Side-chain substitutions in a nanobody against a bacterial mobile element protein

The site on this bacterial mobile element protein poses a problem of mixed chemistry. Its largely helical surface sets leucines among glutamine, histidine and charged residues, so a binder must cover hydrocarbon while supplying partners for the polar groups beside it. All structures and binding outcomes here are computed, and none has been checked by experiment.

Target sequence: MKTPLFVRPLTDADHDALTSGLRSSDAFTLRRCQIVLASSRGEHASAIARQLGCSEQGVRNAIAAFNRAGTAALARRSSRPATPASYRSSPPPCGNVRDAA

Starting nanobody: QVQLVETGGGLVQPGGSLKLSCAASGSTSRIVLMGWYRQAPGKQRELVATMFGDVPTISEDSVKGRFTISRDNAKNTVYLQMNSLKPEDTAVYYCNAFRLGRSGRDYWGQGTQVTVSS

In silico complex, binder last:
Amino acid sequence: MKTPLFVRPLTDADHDALTSGLRSSDAFTLRRCQIVLASSRGEHASAIARQLGCSEQGVRNAIAAFNRAGTAALARRSSRPATPASYRSSPPPCGNVRDAA
Amino acid sequence: QVQLVETGGGLVQPGGSLKLSCAASGSTSRIVLMGWYRQAPGKQRELVATMFGDVPTISEDSVKGRFTISRDNAKNTVYLQMNSLKPEDTAVYYCNAFRLGRSGRDYWGQGTQVTVSS
Repeated sequence: MKTPLFVRPLTDADHDALTSGLRSSDAFTLRRCQIVLASSRGEHASAIARQLGCSEQGVRNAIAAFNRAGTAALARRSSRPATPASYRSSPPPCGNVRDAA
Repeated sequence: QVQLVETGGGLVQPGGSLKLSCAASGSTSRIVLMGWYRQAPGKQRELVATMFGDVPTISEDSVKGRFTISRDNAKNTVYLQMNSLKPEDTAVYYCNAFRLGRSGRDYWGQGTQVTVSS
């Protein structure tokens, strides 16, 4: 049984980053912004996962990362170029991409 | 201080089509999510489709492939194109908008009736 997890109250900086991120060409950033916005309105992680077509654990990881690191969690820590968010040959991930150690 | 007005509902035969419109007015600059819910008699309201900024999603499996959500950025209007309608689609359809602010706020329209019957 998993405890309910929601995004923390949003700051003004969060609002700006989330609004901008909904227009991002990076699929990771776009998906995490979608998750955070849905969670901020009170949607449970399971409902968000069904809505976006990704795993509940990935949604929970995105919420937890945002609560811990704020807007820094919206960008992947990667040396690779971002994939355009408007086109994908497969469903994008829920933004649960770990940085290499 | 967001007003949502739904139009386009009505009576249609099975297999028919309808296009619902939802126009947002008022303080619309921070609306980040818009979508459609429906509520059949005696049932709980269910999410049908959401527009995440410019990204459409269809949440209800029974309508995938038949319903399409889209938007007109110039008018803060979202549309729900409903094709191949079935009696099971009969419900009141509600537009929803989520506006960012210090405490995020949901706004709802009055609802528009869709009836699919012979």

Numbering is sequential along each chain and follows no antibody scheme. In the starting model, the binder's CDR1 loop reaches target Asp16, Leu22, Leu37 and Arg41; CDR2 meets target Leu30, Gln34, Gln51 and Leu52; and CDR3 touches target His15, Leu37 and Arg41. Each variant is compared with the parent sequence, meaning the best design so far. Substitutions always refer to the binder.

Variant 1. With L100G and D106G, both in CDR3, predicted binding becomes much worse. In the parent, binder Leu100 rests against target His15 and Leu37, and binder Asp106 forms a salt bridge with target Arg41. Glycine can supply neither interaction and makes the loop more flexible. The variant has no reliable pose, and either substitution could be responsible.

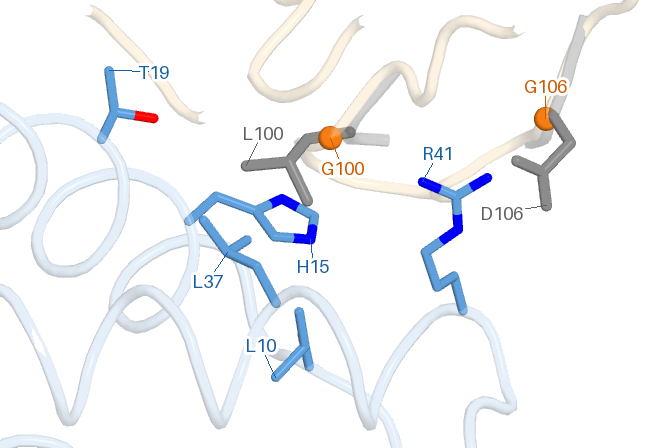
L100G and D106G overlaid on the parent pose near target His15, Leu37 and Arg41, with old side chains gray, new ones orange and target residues blue. Only one of the repeated predictions is pictured each time, with dashes for its possible hydrogen bonds; the text counts only contacts that most of the models share.

Variant 2. The combination of L33W, V55I and F98Y is predicted to be a far weaker binder than the parent sequence. Binder Leu33 (CDR1) originally contacts target Leu37 and Arg41, binder Val55 (CDR2) target Leu30, and binder Phe98 (CDR3) target Arg41. Each replacement is larger, tryptophan especially, so crowding is plausible, but no dependable complex emerges to confirm it.

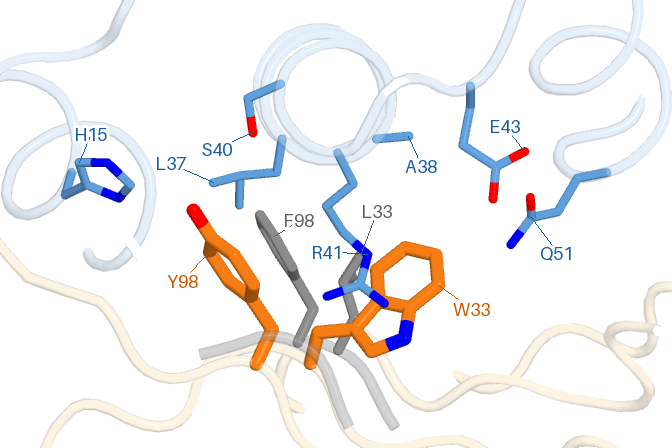
L33W and F98Y with target residues including Leu37, Ala38, Ser40 and Arg41.

Variant 3. In the T57S, N96D, D106P variant, the modelled interaction is greatly weakened. Binder Thr57 (CDR2) only grazes target Gln51 and Leu52 in the parent, whereas Asn96 and Asp106 in CDR3 both engage target Arg41. The new aspartate might in principle replace the lost charge, but the pose is uncertain and shows no such rescue. Proline may also distort the loop.

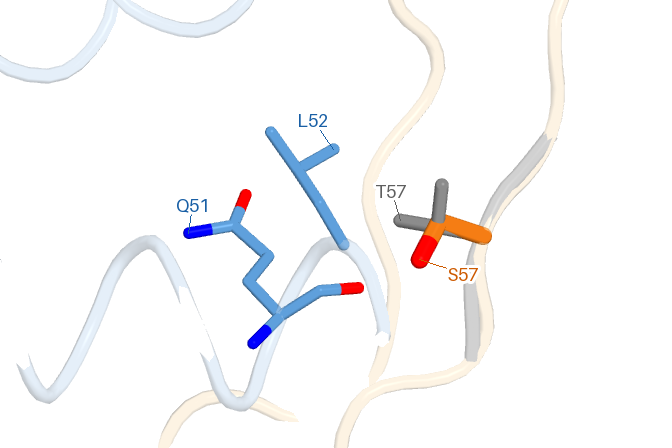
T57S overlaid on the parent pose beside target Gln51 and Leu52.

Variant 4. If V55L and L100R are introduced, the predicted result is severe impairment. The first lengthens the side chain facing target Leu30. The second puts a positive charge where leucine covered target His15 and Leu37, probably a poor match for that partly nonpolar patch. With no trustworthy pose, their effects remain unresolved.

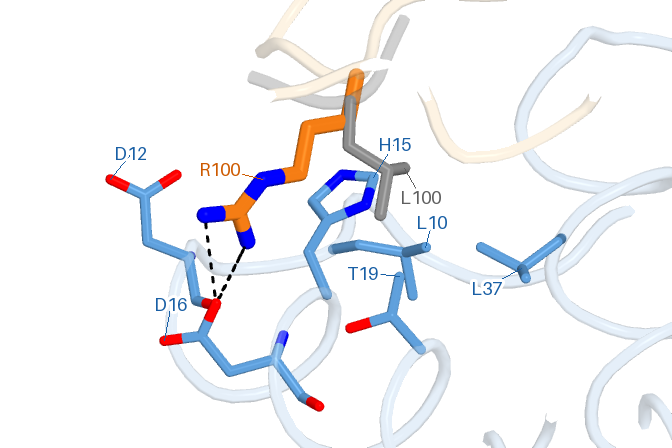
L100R with target residues including Asp12, His15, Asp16 and Leu37.

Variant 5. When it comes to D106A alone, predicted binding falls sharply. Alanine lacks the carboxylate that pairs with target Arg41, and the binder no longer adopts a convincing pose. This isolated substitution suggests that the salt bridge is an anchor, and its loss could suffice to explain variants 1 and 3.

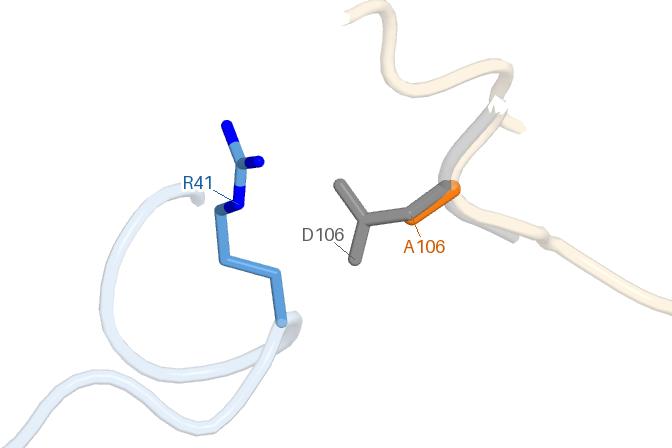
D106A overlaid on the parent pose beside target Arg41.

Variant 6. As a variant of the parent sequence, V32H is expected to bind far more weakly. Binder Val32 in CDR1 nestles against target Leu22 and Leu37. The new contacts cannot be assigned, but a larger, polar imidazole probably suits these leucines less well than a compact hydrocarbon does.

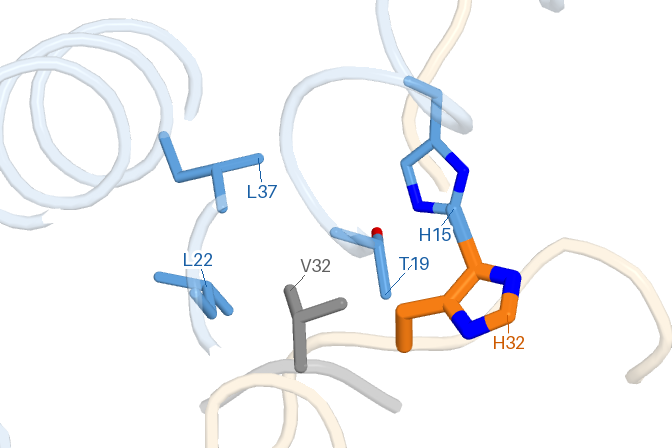
V32H with target His15, Thr19, Leu22 and Leu37.

Variant 7. In the L33A variant, the predicted interaction is much weaker. Binder Leu33 spans target Leu37 and Arg41, a reach that a methyl group cannot match. No credible pose is found, and the likely cause is the loss of nonpolar packing in the middle of the site.

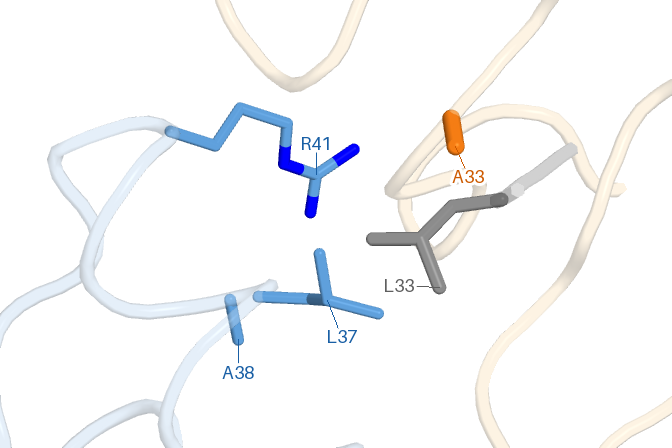
L33A with target Leu37, Ala38 and Arg41.

Variant 8. Introducing T28I, F98Y and R99E impairs predicted binding, though less drastically. Binder Thr28 (CDR1) and Arg99 (CDR3) have no persistent target contact in the parent, while Phe98 lies against target Arg41. The charge reversal at position 99 could act indirectly, but the pose is unreliable and the contacts do not explain the decline.

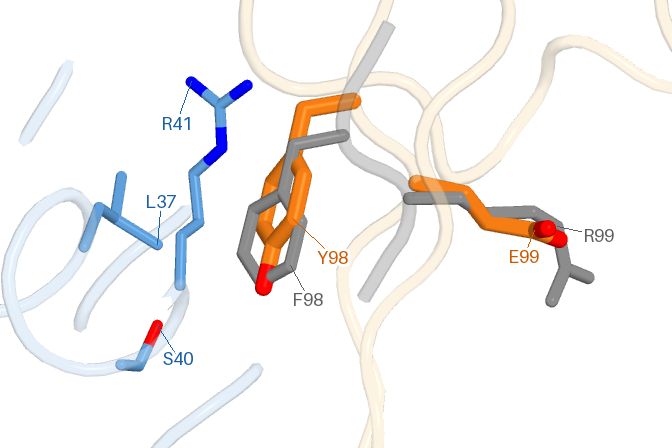
F98Y and R99E with target Leu37, Ser40 and Arg41.

Variant 9. With R30Y, V32E and D106L, modelled binding gets far worse. The salt bridges from binder Arg30 (CDR1) to target Asp16 and from binder Asp106 to target Arg41 can no longer form, and a charge replaces the valine facing target Leu22 and Leu37. The complex is poorly defined, and the share owed to R30Y is unknown because the other positions are already sensitive on their own.

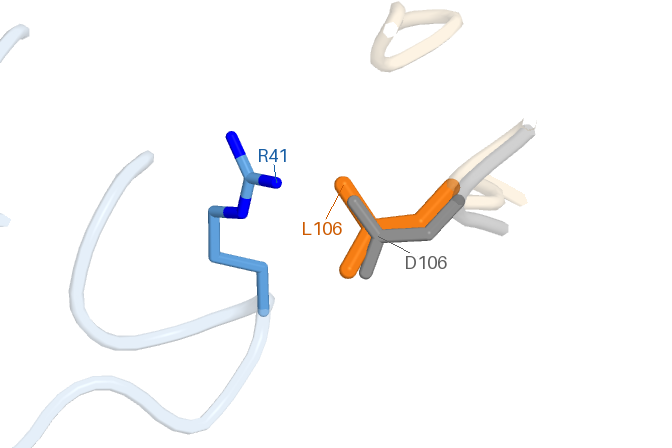
D106L overlaid on the parent pose beside target Arg41.

Variant 10. The V55R, G101S variant is predicted to be a weaker binder. A long, charged side chain replaces the valine touching target Leu30, and serine replaces the CDR3 glycine whose backbone hydrogen-bonds to target His15. Poor fit or altered backbone geometry could be involved, but no settled pose distinguishes them.

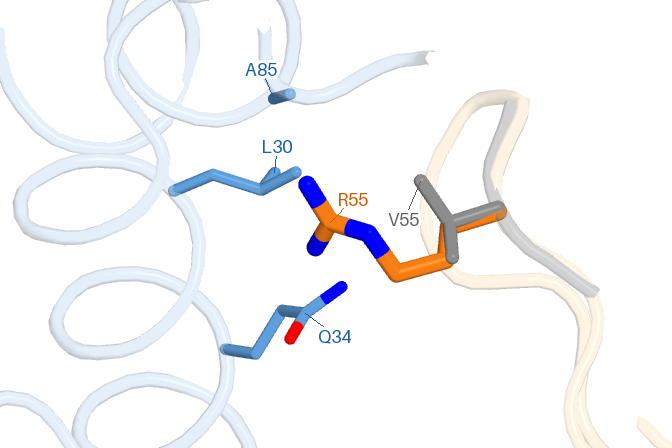
V55R overlaid on the parent pose near target Leu30, Gln34 and Ala85.

Variant 11. In the V55T variant, the predicted interaction is greatly strengthened. Threonine keeps the branched shape of valine but exchanges a methyl for a hydroxyl. Packing on target Leu30 gives way to a hydrogen bond with target Gln34, and binder Thr57 now settles against target Gln51. A small polar group appears to suit this position, offering a bond that valine cannot make. After ten variants that left the starting design in place, this one becomes the parent sequence.

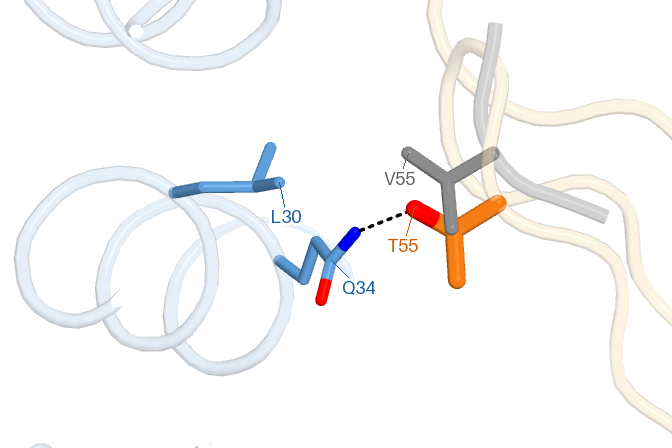
V55T with target Leu30 and Gln34.

Variant 12. If F98Y, R99E and G101S are introduced, predicted binding suffers badly. Binder Tyr98 keeps the contact with target Arg41 and adds one with target Leu37, while position 99 still has no lasting partner. Binder Ser101 only brushes target His15, where glycine made a backbone hydrogen bond, and the bond from binder Thr50 (CDR2) to target Gln51 disappears. These losses may outweigh the added packing, and the parent is retained.

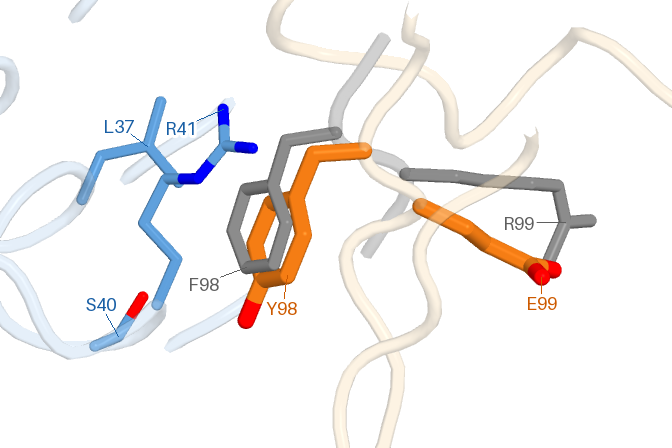
F98Y and R99E with target Leu37, Ser40 and Arg41.

Variant 13. When it comes to T57A and G104S, predicted binding improves. Binder Ala57 still packs against target Gln51, so the threonine hydroxyl seems dispensable. In CDR3, Ser104 hydrogen-bonds to target His15, whereas glycine had no stable contact, and binder framework Tyr37 gains a hydrogen bond to target Arg41. Binder Gly101 loses its bond to target His15, and binder Phe52 (CDR2) its contact with target Ala38. Neither substitution is tested alone, and both are carried forward.

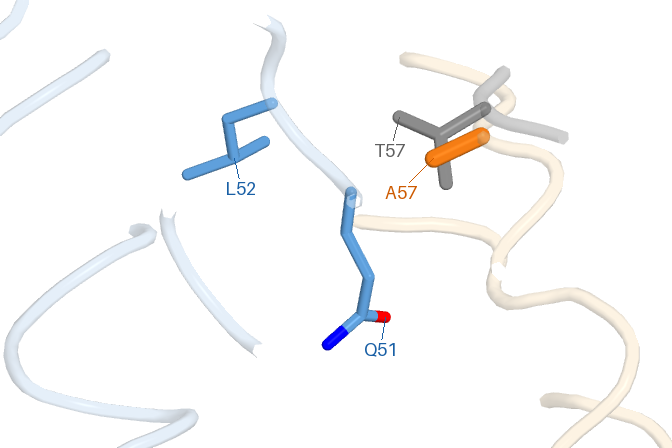
T57A with target Gln51 and Leu52.

Variant 14. The L33I, S59P, F98Y variant is predicted to be a stronger binder than the parent sequence. Binder Ile33 keeps the contact with target Leu37 but leaves target Arg41. In CDR2, Pro59 trades the serine's hydrogen bond to target Gln51 for packing on target Arg50 and Gln51. Binder Tyr98 stays against target Arg41 and hydrogen-bonds to target Ser40, while binder Phe52 loses a backbone bond to target Gln34. F98Y also occurs in three poorer variants, so its value may depend on its neighbors. All three substitutions enter the parent, with no individual credit.

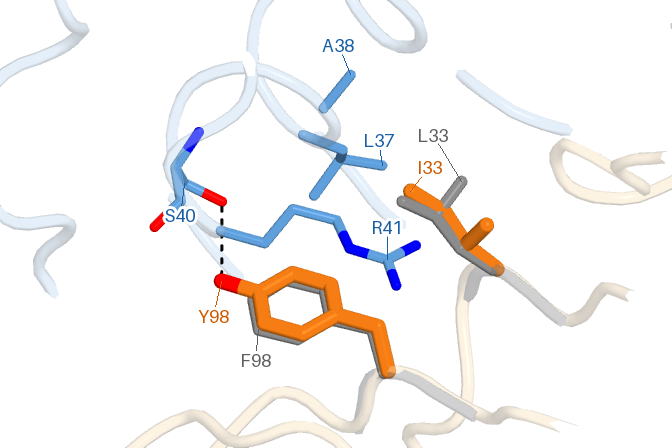
F98Y and L33I with target Leu37, Ala38, Ser40 and Arg41.

Variant 15. In the F52Y, P59G, Y98W variant, the computed interaction is severely weakened. Binder Phe52 lies against target Gln34, Gln51 and Leu52, where an added hydroxyl may not fit. Glycine removes the proline ring that meets target Arg50 and Gln51, and tryptophan lacks the hydroxyl that reaches target Ser40. The pose is too uncertain to single out a cause, and the parent stands.

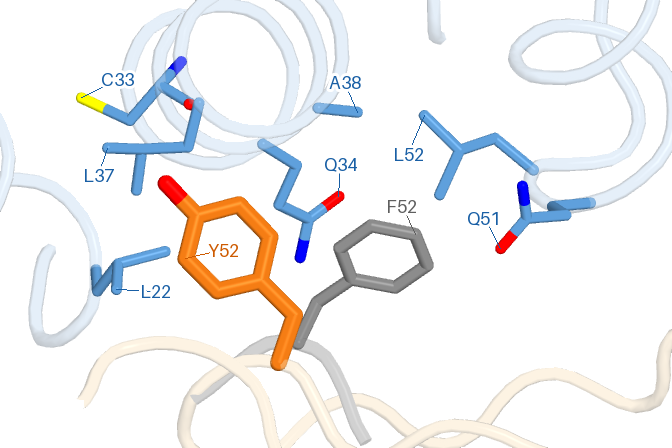
F52Y overlaid on the parent pose among target residues including Gln34, Leu37, Gln51 and Leu52.

Variant 16. If I33R and G101D are introduced, a large loss of binding is predicted. Arginine replaces the hydrocarbon covering target Leu37 and could be repelled by nearby target Arg41. Aspartate adds charge at a glycine that by now scarcely reaches target His15. No reliable pose supports either explanation directly, and neither substitution is kept.

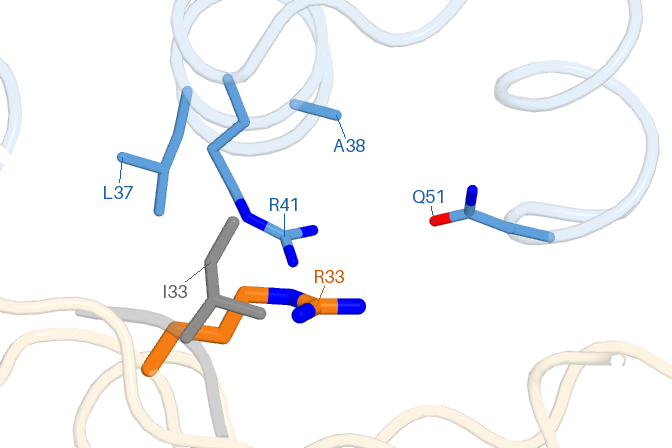
I33R with target Leu37, Ala38, Arg41 and Gln51.

The best design overall is variant 14, which carries L33I, V55T, T57A, S59P, F98Y and G104S. Its modelled interface is well defined, and it is predicted to bind far better than the starting nanobody. The bonds from binder Ser104 and Tyr37 seen in variant 13 are not among its steady contacts.

Final nanobody: QVQLVETGGGLVQPGGSLKLSCAASGSTSRIVIMGWYRQAPGKQRELVATMFGDTPAIPEDSVKGRFTISRDNAKNTVYLQMNSLKPEDTAVYYCNAYRLGRSSRDYWGQGTQVTVSS

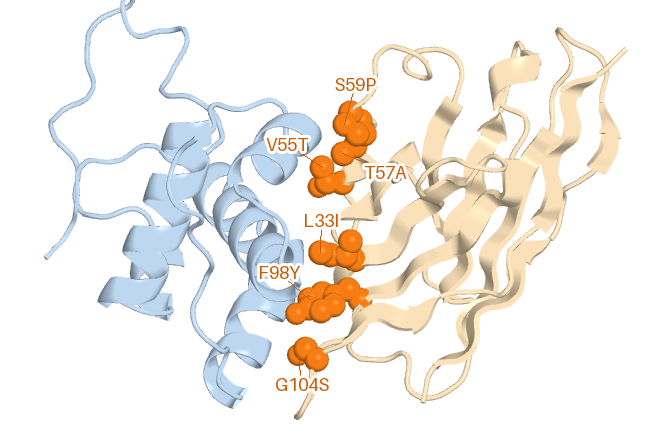
The final complex, with the target pale blue, the binder pale orange and side chains that differ from the start shown as orange spheres.

For this target, the predictions favor an aliphatic core with well-placed polar partners around it. Target Leu37, with Leu22 and His15 beside it, is covered by a compact valine at binder position 32, leucine or isoleucine at 33, and leucine at 100. Target Arg41 calls for the carboxylate of binder Asp106, accompanied by a hydrogen bond from Asn96 and an aromatic ring at 98, where tyrosine can also reach target Ser40. Binder Arg30 pairs with target Asp16 and hydrogen-bonds to target Thr19 and the His15 backbone.

Along CDR2, the clearest predicted gain comes from a small hydroxyl-bearing residue at binder position 55, facing target Gln34. Target Gln51 accepts a hydrogen bond from binder Thr50 and packing from binder Phe52, Ala57, Pro59 and framework Leu47.

The predictions argue most directly against removing the charge at binder position 106, placing histidine at 32 or shrinking 33 to alanine. With less certainty, since the evidence comes from combined substitutions, they also disfavor charges at 32, 33 and 100, tryptophan at 33, larger side chains at 55 and replacement of Gly101.